# Side-chain swaps in a nanobody against an ECF sigma factor

The target is an ECF-type RNA polymerase sigma factor from Sphingomonadales, or possibly one domain of it. The site is a helical surface that mixes charged, polar and hydrophobic side chains. All binding outcomes here, like the structures behind them, come from a structure prediction model and are not measurements.

Target sequence: MTATGPEELKLLVREGDRRAFDELVKIEGTRQLAIATRALHNRELAEDAVQDAFASAWIARRRFDVSRPFGAWITRITLNKCRDIQRRNAVRNLFWMQKTYDDPTVPDESPDPEQTASDRAQLKRVEAEIEALPRKLRDALLLTTIDGFSYADAASILKVSPKTIEMRTYHARKRLKTALQEI

Starting nanobody: QVQLQESGGGLVQAGGSLRLSCAASGGISSVRTMAWFRQAPGKAREFAAGISWSGGDTDYEDSVKGRFTISRDNAKNTMYLQMNSLKPEDTAVYYCAATRYGNRGIWFLLSLYAYWGKGTQVTVSS

The predicted pose of the binder on its target:
Amino acid sequence: MTATGPEELKLLVREGDRRAFDELVKIEGTRQLAIATRALHNRELAEDAVQDAFASAWIARRRFDVSRPFGAWITRITLNKCRDIQRRNAVRNLFWMQKTYDDPTVPDESPDPEQTASDRAQLKRVEAEIEALPRKLRDALLLTTIDGFSYADAASILKVSPKTIEMRTYHARKRLKTALQEI
Amino acid sequence: QVQLQESGGGLVQAGGSLRLSCAASGGISSVRTMAWFRQAPGKAREFAAGISWSGGDTDYEDSVKGRFTISRDNAKNTMYLQMNSLKPEDTAVYYCAATRYGNRGIWFLLSLYAYWGKGTQVTVSS
């Protein structure tokens, strides 16, 4: 017998079904880890944030809004955990005032011919420009463009209107286009 | 790769005791949690007890609390489950499992554990 989708599993989880929750973790775990890794730039911290997010979701399971997607609900919790870590890190960085970019080298992941090296350089430039976006614009861009959420679901995750998500995504894309053309 | 090997299973009469062992080897420095799961005939595999590998936290399923005691010997990289006052309902294959994750609130999740032993049979006769 298989629970067929996360919405059916959500009802079982609300009733305390641990195996249904285990299935939701399997369904959502990879996406939440990807979201947290992009937010934190540290795989171990991202894994901790996701673990804590699922623990919080289990505790709050009776508060599920069954009319809303589980993916949107768990993503909001994951991002809150990530923001807590980011806030602590930002305070630490200001206190130490160290060169945050003094990690100069990438691993030598078996360097390819010149065209592959050029492609890697261009990818790193795009990633850097995404990281340079204001957080609100970056979050909207990543949720809608990379993670595949609709404007309505991204709005629910970020606690803003769908129009705000649309505007933030537009401005994020505009800033990226301008920054990548100047380089 | 973490490798886990259980021992100590067997046949025991109701009211008796058994001690299970799980020896861990390989890349164990990354392990933060070890746990015992059990699977009774015809039932789903379920959490029985867990222990943090460094902090001494433990957790137990309600049906075994007070009768089972989980412990560890980090010098030997070995986890133990002391099972007292055994009941026929405790009859199951007992599995050792390990994970790098440490949040006790979700130790019951099967998908949390990347490494599993092959299991050891415990049979409690009435």
């Amino acid at each position: 017998m298989t629970a067929t989708g996360p919405e059916e599993l959500k009802l079982l989880v609300r009733e305390g079904d641990r195996r249904a929750f285990d299935e939701l973790v399997k369904i959502e775990g990879t996406r939440q880890l990807a979201i947290a890794t992009r937010a934190l730039h540290n795989r171990e911290l991202a894994e901790d944030a996701v673990q804590d997010a699922f623990a919080s979701a289990w505790i709050a399971r009776r508060r599920f809004d069954v009319s809303r997607p589980f993916g949107a609900w768990i993503t909001r919790i994951t991002l809150n955990k990530c923001r807590d870590i980011q806030r602590r890190n930002a305070v630490r960085n200001l206190f130490w005032m160290q060169k945050t970019y003094d990690d100069p080298t990438v691993p030598d992941e078996s360097p390819d011919p010149e065209q592959t090296a050029s492609d890697r350089a261009q990818l790193k430039r795009v990633e850097a420009e995404i990281e340079a976006l204001p957080r609100k614009l970056r979050d909207a861009l990543l949720l809608t463009t990379i993670d595949g959420f609709s404007y309505a679901d991204a709005a629910s995750i970020l606690k803003v209107s769908p129009k705000t998500i649309e505007m933030r995504t537009y401005h994020a894309r505009k800033r990226l286009k301008t920054a990548l053309q100047e380089i | 790769q973490v490798q886990l090997q259980e021992s100590g299973g067997g046949l025991v009469q109701a009211g008796g005791s058994l001690r299970l062992s799980c020896a861990a080897s390989g890349g164990i420095s990354s392990v933060r949690t070890m746990a015992w799961f059990r699977q009774a005939p015809g039932k789903a595999r379920e959490f029985a007890a867990g222990i943090s590998w460094s902090g001494g936290d433990t957790d137990y399923e309600d049906s075994v609390k007070g009768r089972f005691t989980i412990s560890r010997d980090n010098a030997k990289n070995t986890m133990y489950l002391q099972m007292n006052s055994l009941k026929p309902e405790d009859t199951a294959v007992y599995y050792c499992a390990a994970t790098r994750y440490g949040n006790r609130g979700i130790w019951f999740l099967l998908s949390l554990y990347a490494y599993w032993g092959k299991g050891t049979q415990v049979t409690v006769s009435s």

Numbering is sequential along each chain and follows no antibody scheme. The binder mainly uses CDR3: its residues 100 to 103 meet target E47, Q51 and D52, its I106 lies against target Q51 and A55, and its residues 108 to 111 cover target R18, F21, D22, K26 and W58. Each variant is compared with the parent sequence, meaning the best design so far.

## 1. F108D

The CDR3 swap F108D is computed to be unfavorable. Binder F108 rests against target R18, F21 and W58, whereas aspartate keeps only R18, forming a salt bridge. The pose shifts, and binder E61 loses its own bridge to that arginine. The new ion pair apparently cannot replace a ring nestled against aromatic neighbors.

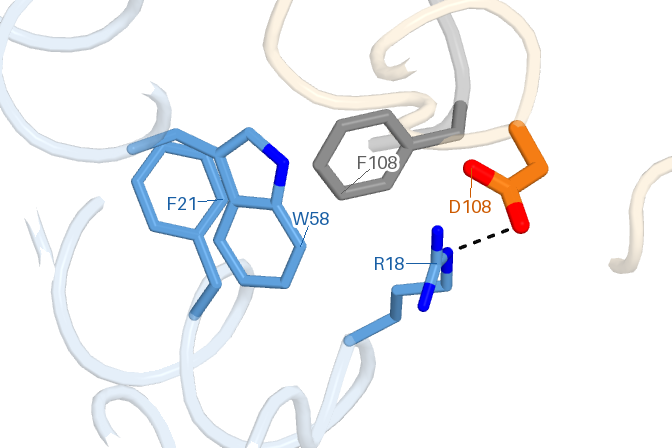
F108D, with the old side chain in gray, the new one in orange, and target R18, F21 and W58 in blue. Each close-up shows one of several predicted models, with close polar atoms joined by dashes; a bond that most other predictions lack is treated as absent in the text.

## 2. Y101L, F108P and L109E

With Y101L, F108P and L109E in CDR3, predicted binding is sharply reduced. In the parent sequence, Y101 touches target E47 and Q51, while F108 and L109 share target F21. The variant cannot be placed reliably. Lost aromatic surface, a backbone constrained by proline and a new acid near target D22 could each contribute.

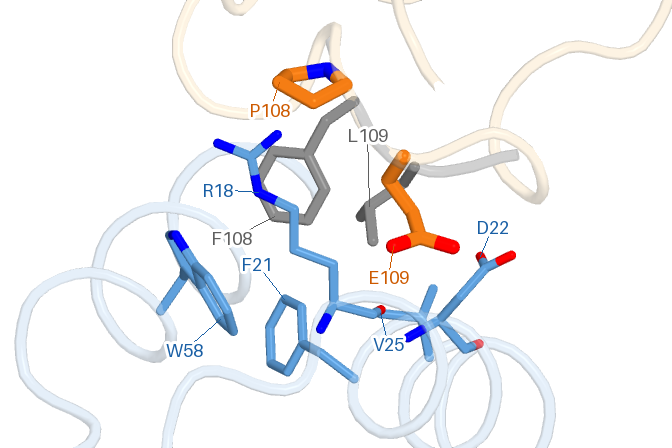
L109E and F108P, overlaid on the parent pose, with target R18, F21, D22, V25 and W58.

## 3. R100K

R100K in CDR3 improves predicted binding and is carried forward. Arginine both lies against target E47 and forms a salt bridge with it, and lysine retains just the bridge. Either positive side chain complements this acid, so the contacts do not explain the gain.

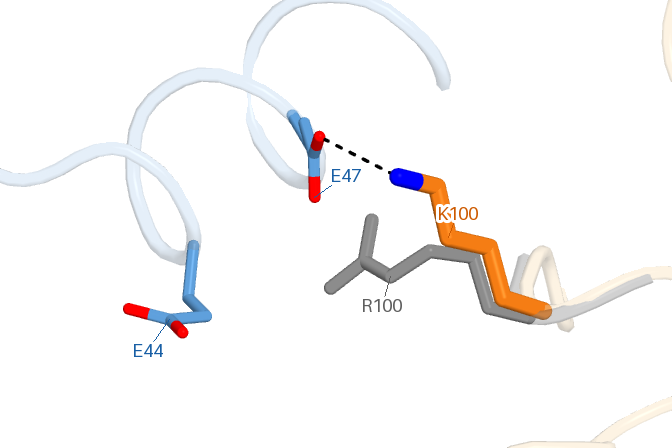
R100K beside target E44 and E47.

## 4. N103F

Predicted binding is greatly reduced by the CDR3 swap N103F. Binder N103 hydrogen bonds to target D52 and, through the backbone, to target Q51. With phenylalanine, no dependable pose emerges. A bulky ring without a hydrogen bond donor probably fits poorly among these polar residues.

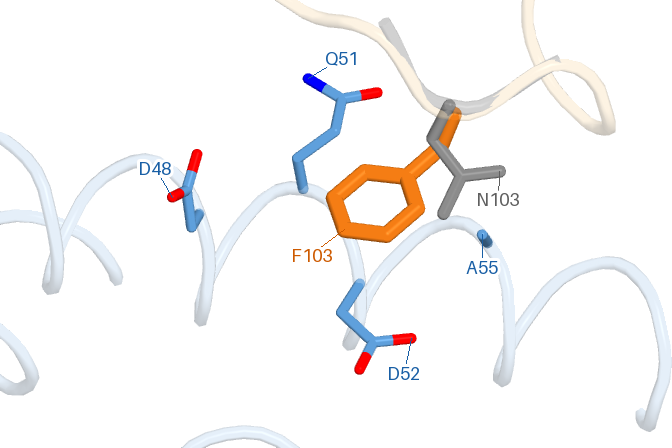
N103F with target D48, Q51, D52 and A55.

## 5. G102A

G102A, also in CDR3, is computed to be unfavorable. The backbone hydrogen bond to target Q51 survives, but farther along the loop binder L109 loses touch with target V25. Glycine allows backbone shapes that other residues resist, so the added methyl may alter how the loop settles.

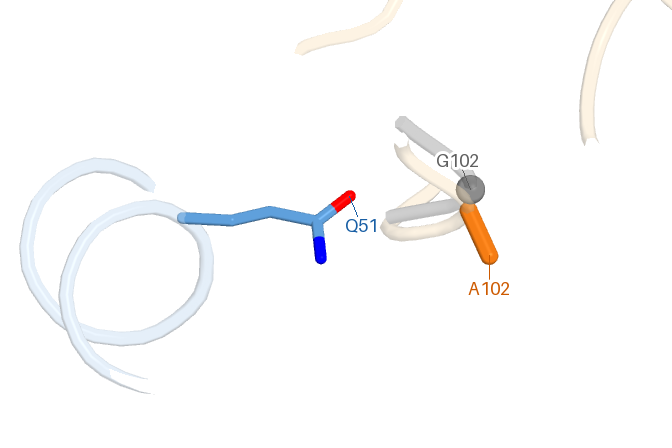
G102A next to target Q51.

## 6. Y101M, G105N and L110I

Together, the CDR3 swaps Y101M, G105N and L110I are computed to be favorable, and all join the parent sequence. Methionine keeps tyrosine's contact with target Q51 but gives up E47. Binder G105 only grazed target W58, while asparagine reaches target I59. Isoleucine preserves the backbone hydrogen bond to target D22, and binder N103 gains contact with target A55. Fuller coverage around A55 and I59 may help, though no single swap can be credited.

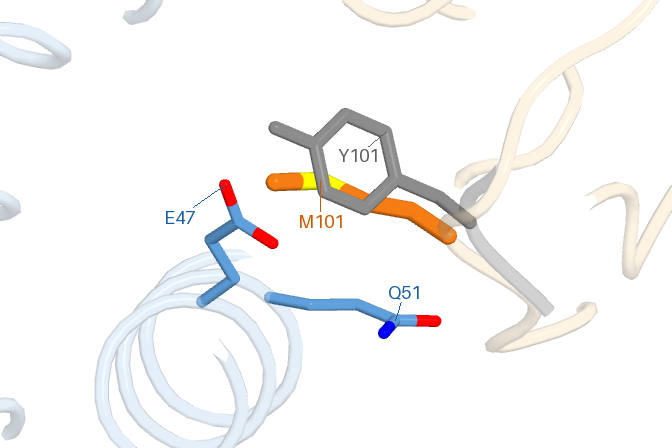
Y101M with target E47 and Q51.

## 7. R32Y and F108L

Pairing R32Y in CDR1 with F108L in CDR3 reduces predicted binding substantially. Binder R32 formed a salt bridge with target D48, and tyrosine finds no lasting partner. Leucine retains target R18 but loses F21 and W58. The binder shifts, dropping the hydrogen bonds from its G102 to target Q51 and its N103 to target D52. Leucine may lack the reach and flat face this spot needs, but its effect is not isolated.

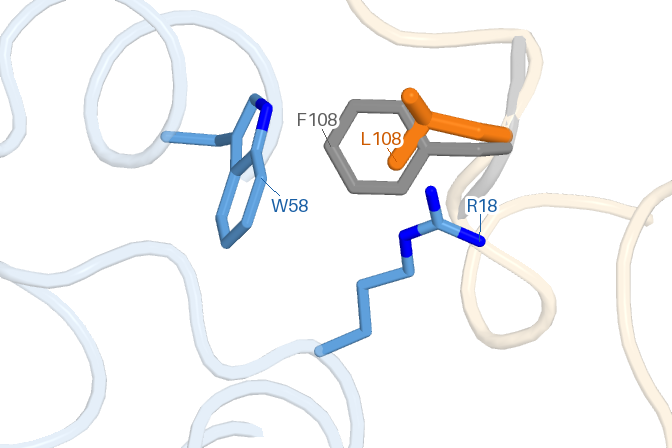
F108L near target R18 and W58, with the parent binder overlaid on the new pose.

## 8. M101Q and G102N

Predicted binding is reduced when CDR3 carries M101Q and G102N. Glutamine lies against target Q51 as methionine did and adds a hydrogen bond, while position 102 keeps its backbone bond there. Elsewhere, binder R32 and N103 lose their links to target D48 and D52, respectively. As with G102A, replacing glycine may disturb the loop, although glutamine could share the blame.

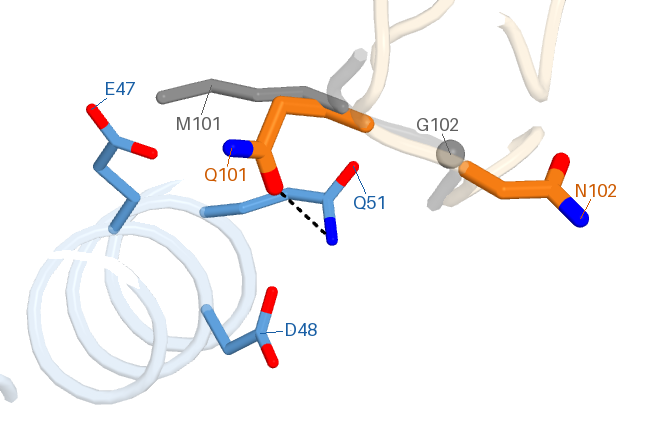
M101Q and G102N alongside target E47, D48 and Q51.

## 9. K100R

K100R, restoring the original CDR3 arginine, leaves predicted binding essentially unchanged, so the parent sequence keeps lysine. Both form the salt bridge to target E47. Lysine's earlier advantage does not recur in this background, suggesting that either positive residue can serve.

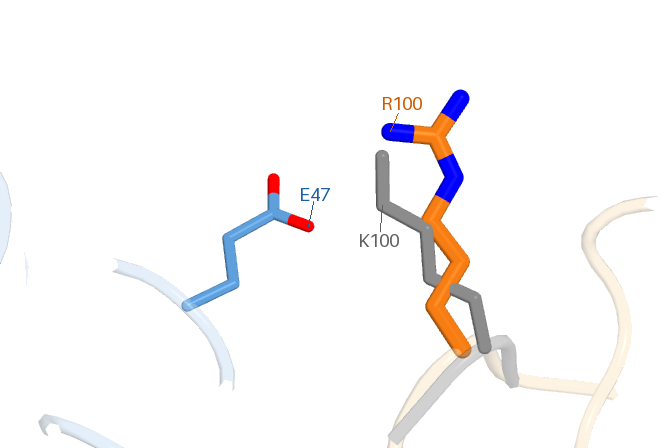
K100R facing target E47.

## 10. G102A, F108T and L109E

The CDR3 combination G102A, F108T and L109E is computed to be strongly unfavorable. The parent's F108 and L109 together cover target R18, F21, D22, V25 and W58, but the variant's placement is too uncertain to assign contacts. G102A was already unfavorable alone, and a small polar residue and an acid likely make poor replacements for the hydrophobic pair.

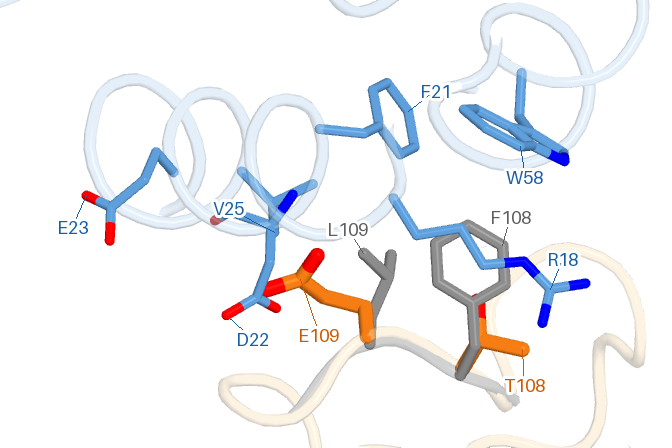
L109E and F108T, superimposed on the parent pose, with target R18, F21, D22, E23, V25 and W58.

## 11. R32T and K100R

With R32T in CDR1 and K100R in CDR3, predicted binding is about the same, and neither swap is kept. Threonine gives up the salt bridge to target D48 and makes no stable contact. Binder R100 still pairs with target E47 and adds a backbone hydrogen bond to target Q51, while binder G102 loses its own. The bond from binder N103 to target D52 also disappears. These polar links seem dispensable or replaceable, so their loss alone is a weak explanation for other outcomes.

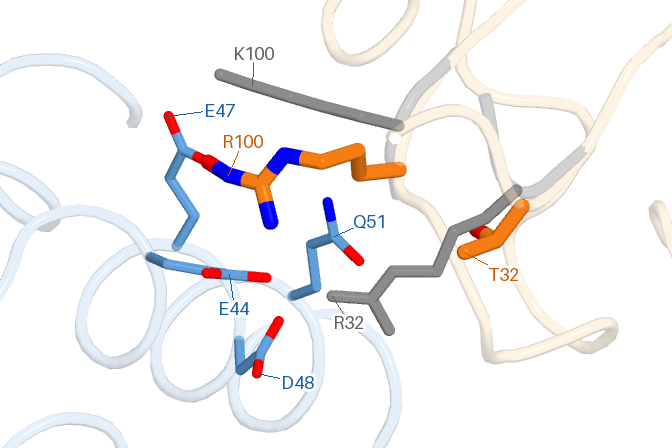
K100R and R32T with target E44, E47, D48 and Q51.

## 12. N103L, F108V and L109K

N103L, F108V and L109K, all in CDR3, bring a large reduction in predicted binding. No trustworthy pose remains to compare with the parent's. Leucine lacks the amide that bonded to target D52, valine is much smaller than the ring that met target W58, and lysine puts a charge where leucine touched target F21 and V25. Any of these could matter.

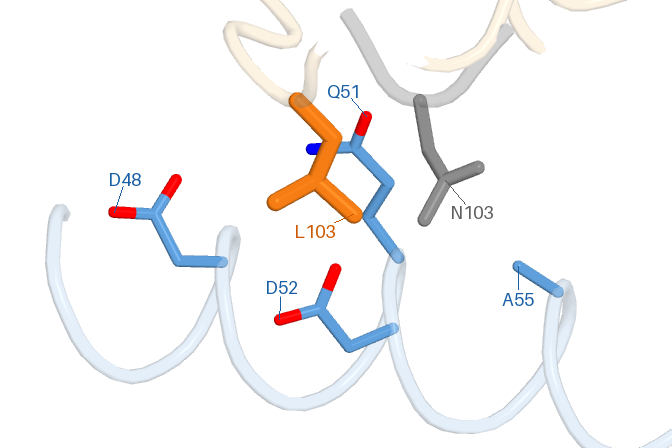
N103L, placed on the parent pose, with target D48, Q51, D52 and A55.

## 13. M101Y, N105E and S111F

The variant with M101Y, N105E and S111F in CDR3 is computed to be highly unfavorable. Binder positions 101 and 105, formerly settled against target Q51 and I59, now only brush the surface. Binder S111 had side-chain and backbone hydrogen bonds to target D22, whereas phenylalanine lies against target V25 and F54 in a shifted pose. Neither this packing nor a new salt bridge from binder D59 to target R18 compensates, perhaps because the D22 bonds help position the loop.

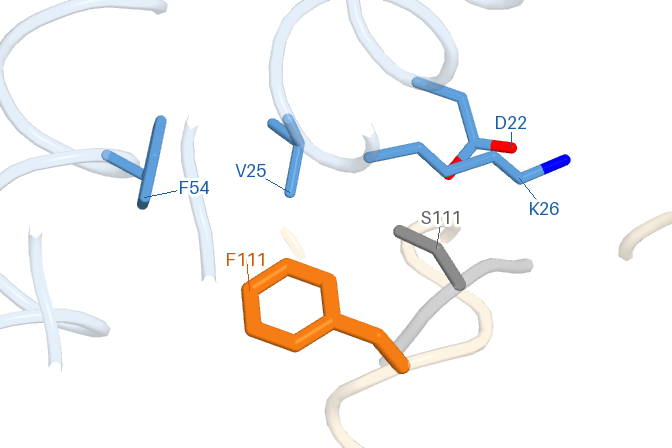
S111F among target D22, V25, K26 and F54.

## 14. I106A, L109Y and L112H

Predicted binding falls steeply with the CDR3 swaps I106A, L109Y and L112H. In the parent sequence, I106 meets target Q51 and A55, and both leucines touch target V25. The model cannot dock the variant with confidence. Trimming one aliphatic side chain and replacing the others with more polar rings plausibly spoils a close fit.

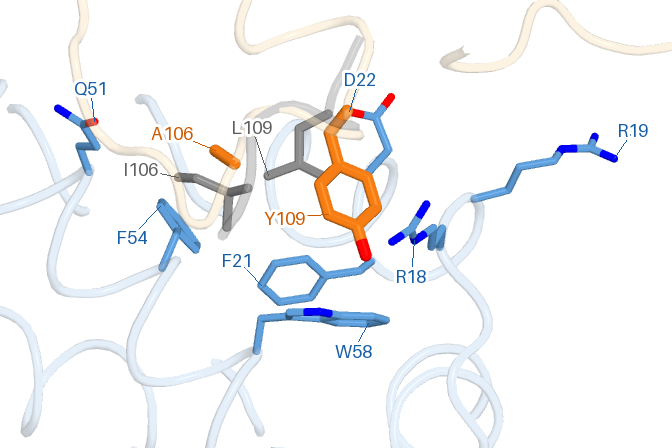
L109Y and I106A, overlaid on the parent pose, with target R18, R19, F21, D22, Q51, F54 and W58.

## 15. L109D

On its own, L109D in CDR3 is computed to be strongly unfavorable. Leucine sits against target F21, D22 and V25, and aspartate yields no reliable pose. It likely costs both hydrophobic contact and repulsion from D22. This isolates position 109 as sensitive and fits the poor predictions for combinations containing glutamate there.

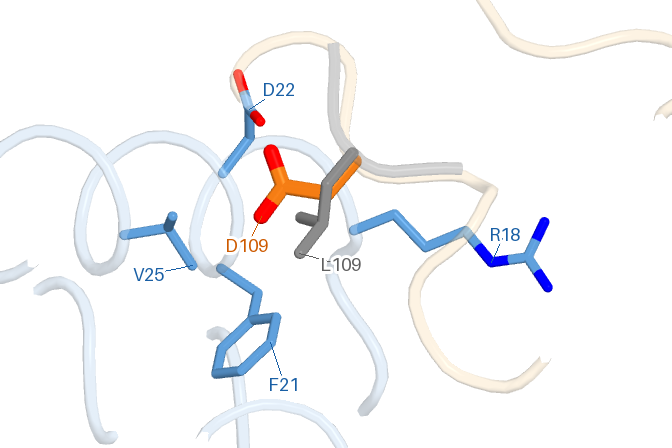
L109D, set on the parent pose, with target R18, F21, D22 and V25.

## 16. D57I and K100R

Predicted binding is improved by D57I in CDR2 with K100R in CDR3, and both enter the parent sequence. Binder position 57 has no consistent target contact before or after, and arginine keeps lysine's salt bridge to target E47. K100R alone was neutral in this background, which points to D57I or the pairing. The contacts do not reveal why.

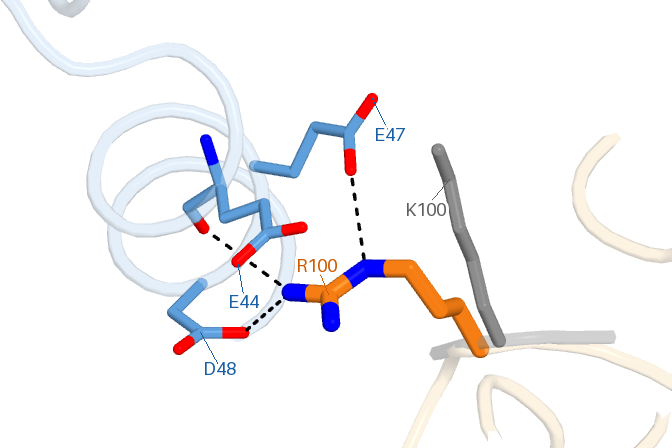
K100R near target E44, E47 and D48.

## 17. S111D

S111D in CDR3 greatly reduces predicted binding. Aspartate still touches target K26, but serine's hydrogen bonds to target D22 give way to neighboring negative charges. Binder R32, N103 and L112 also lose contacts with target D48, D52 and V25, respectively. As with phenylalanine here, losing the D22 bonds is a likely cause, now compounded by repulsion.

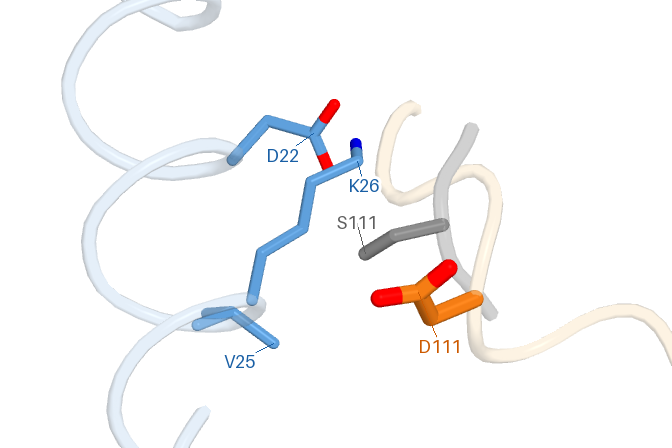
S111D beside target D22, V25 and K26.

## The resulting design

Variant 16 is the overall best, with predicted binding far better than the start and a confidently modelled interface. It carries D57I, Y101M, G105N and L110I, with position 100 back at arginine.

Final sequence: QVQLQESGGGLVQAGGSLRLSCAASGGISSVRTMAWFRQAPGKAREFAAGISWSGGITDYEDSVKGRFTISRDNAKNTMYLQMNSLKPEDTAVYYCAATRMGNRNIWFLISLYAYWGKGTQVTVSS

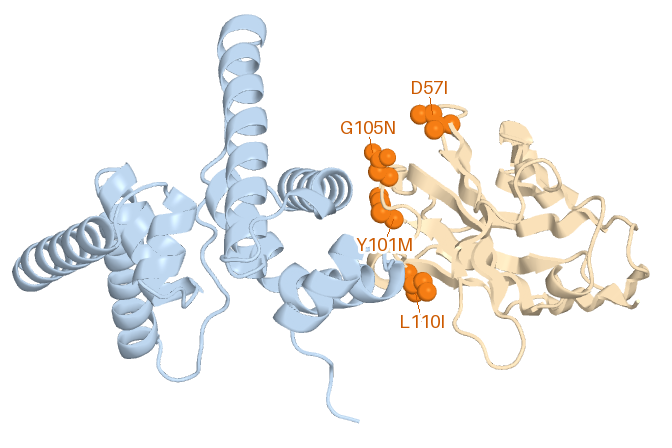
The final complex, with the target in pale blue, the binder in pale orange and side chains that differ from the start as orange spheres.

## What this target wants from a binder

The predictions favor a CDR3 with a hydrophobic center: an aromatic F108 against target R18, F21 and W58, and an aliphatic L109 against target F21 and V25. Binder I106 and L112 extend that surface, though neither is tested alone.

Around this center, they favor small polar side chains, with S111 bonding to target D22 and N103 fitting beside target D52, plus glycine at binder position 102. Lysine or arginine at 100 pairs with target E47. Binder M101, N105 and I110 are supported as a group, and I57 alongside R100, while the salt bridge from binder R32 appears optional.

The swaps to avoid, by these predictions, are acids at binder positions 108, 109 or 111, a bulky ring at 103 and probably 111, and replacements for G102. A new salt bridge or hydrogen bond does not by itself improve predicted binding, especially when it comes at the expense of the loop's existing fit.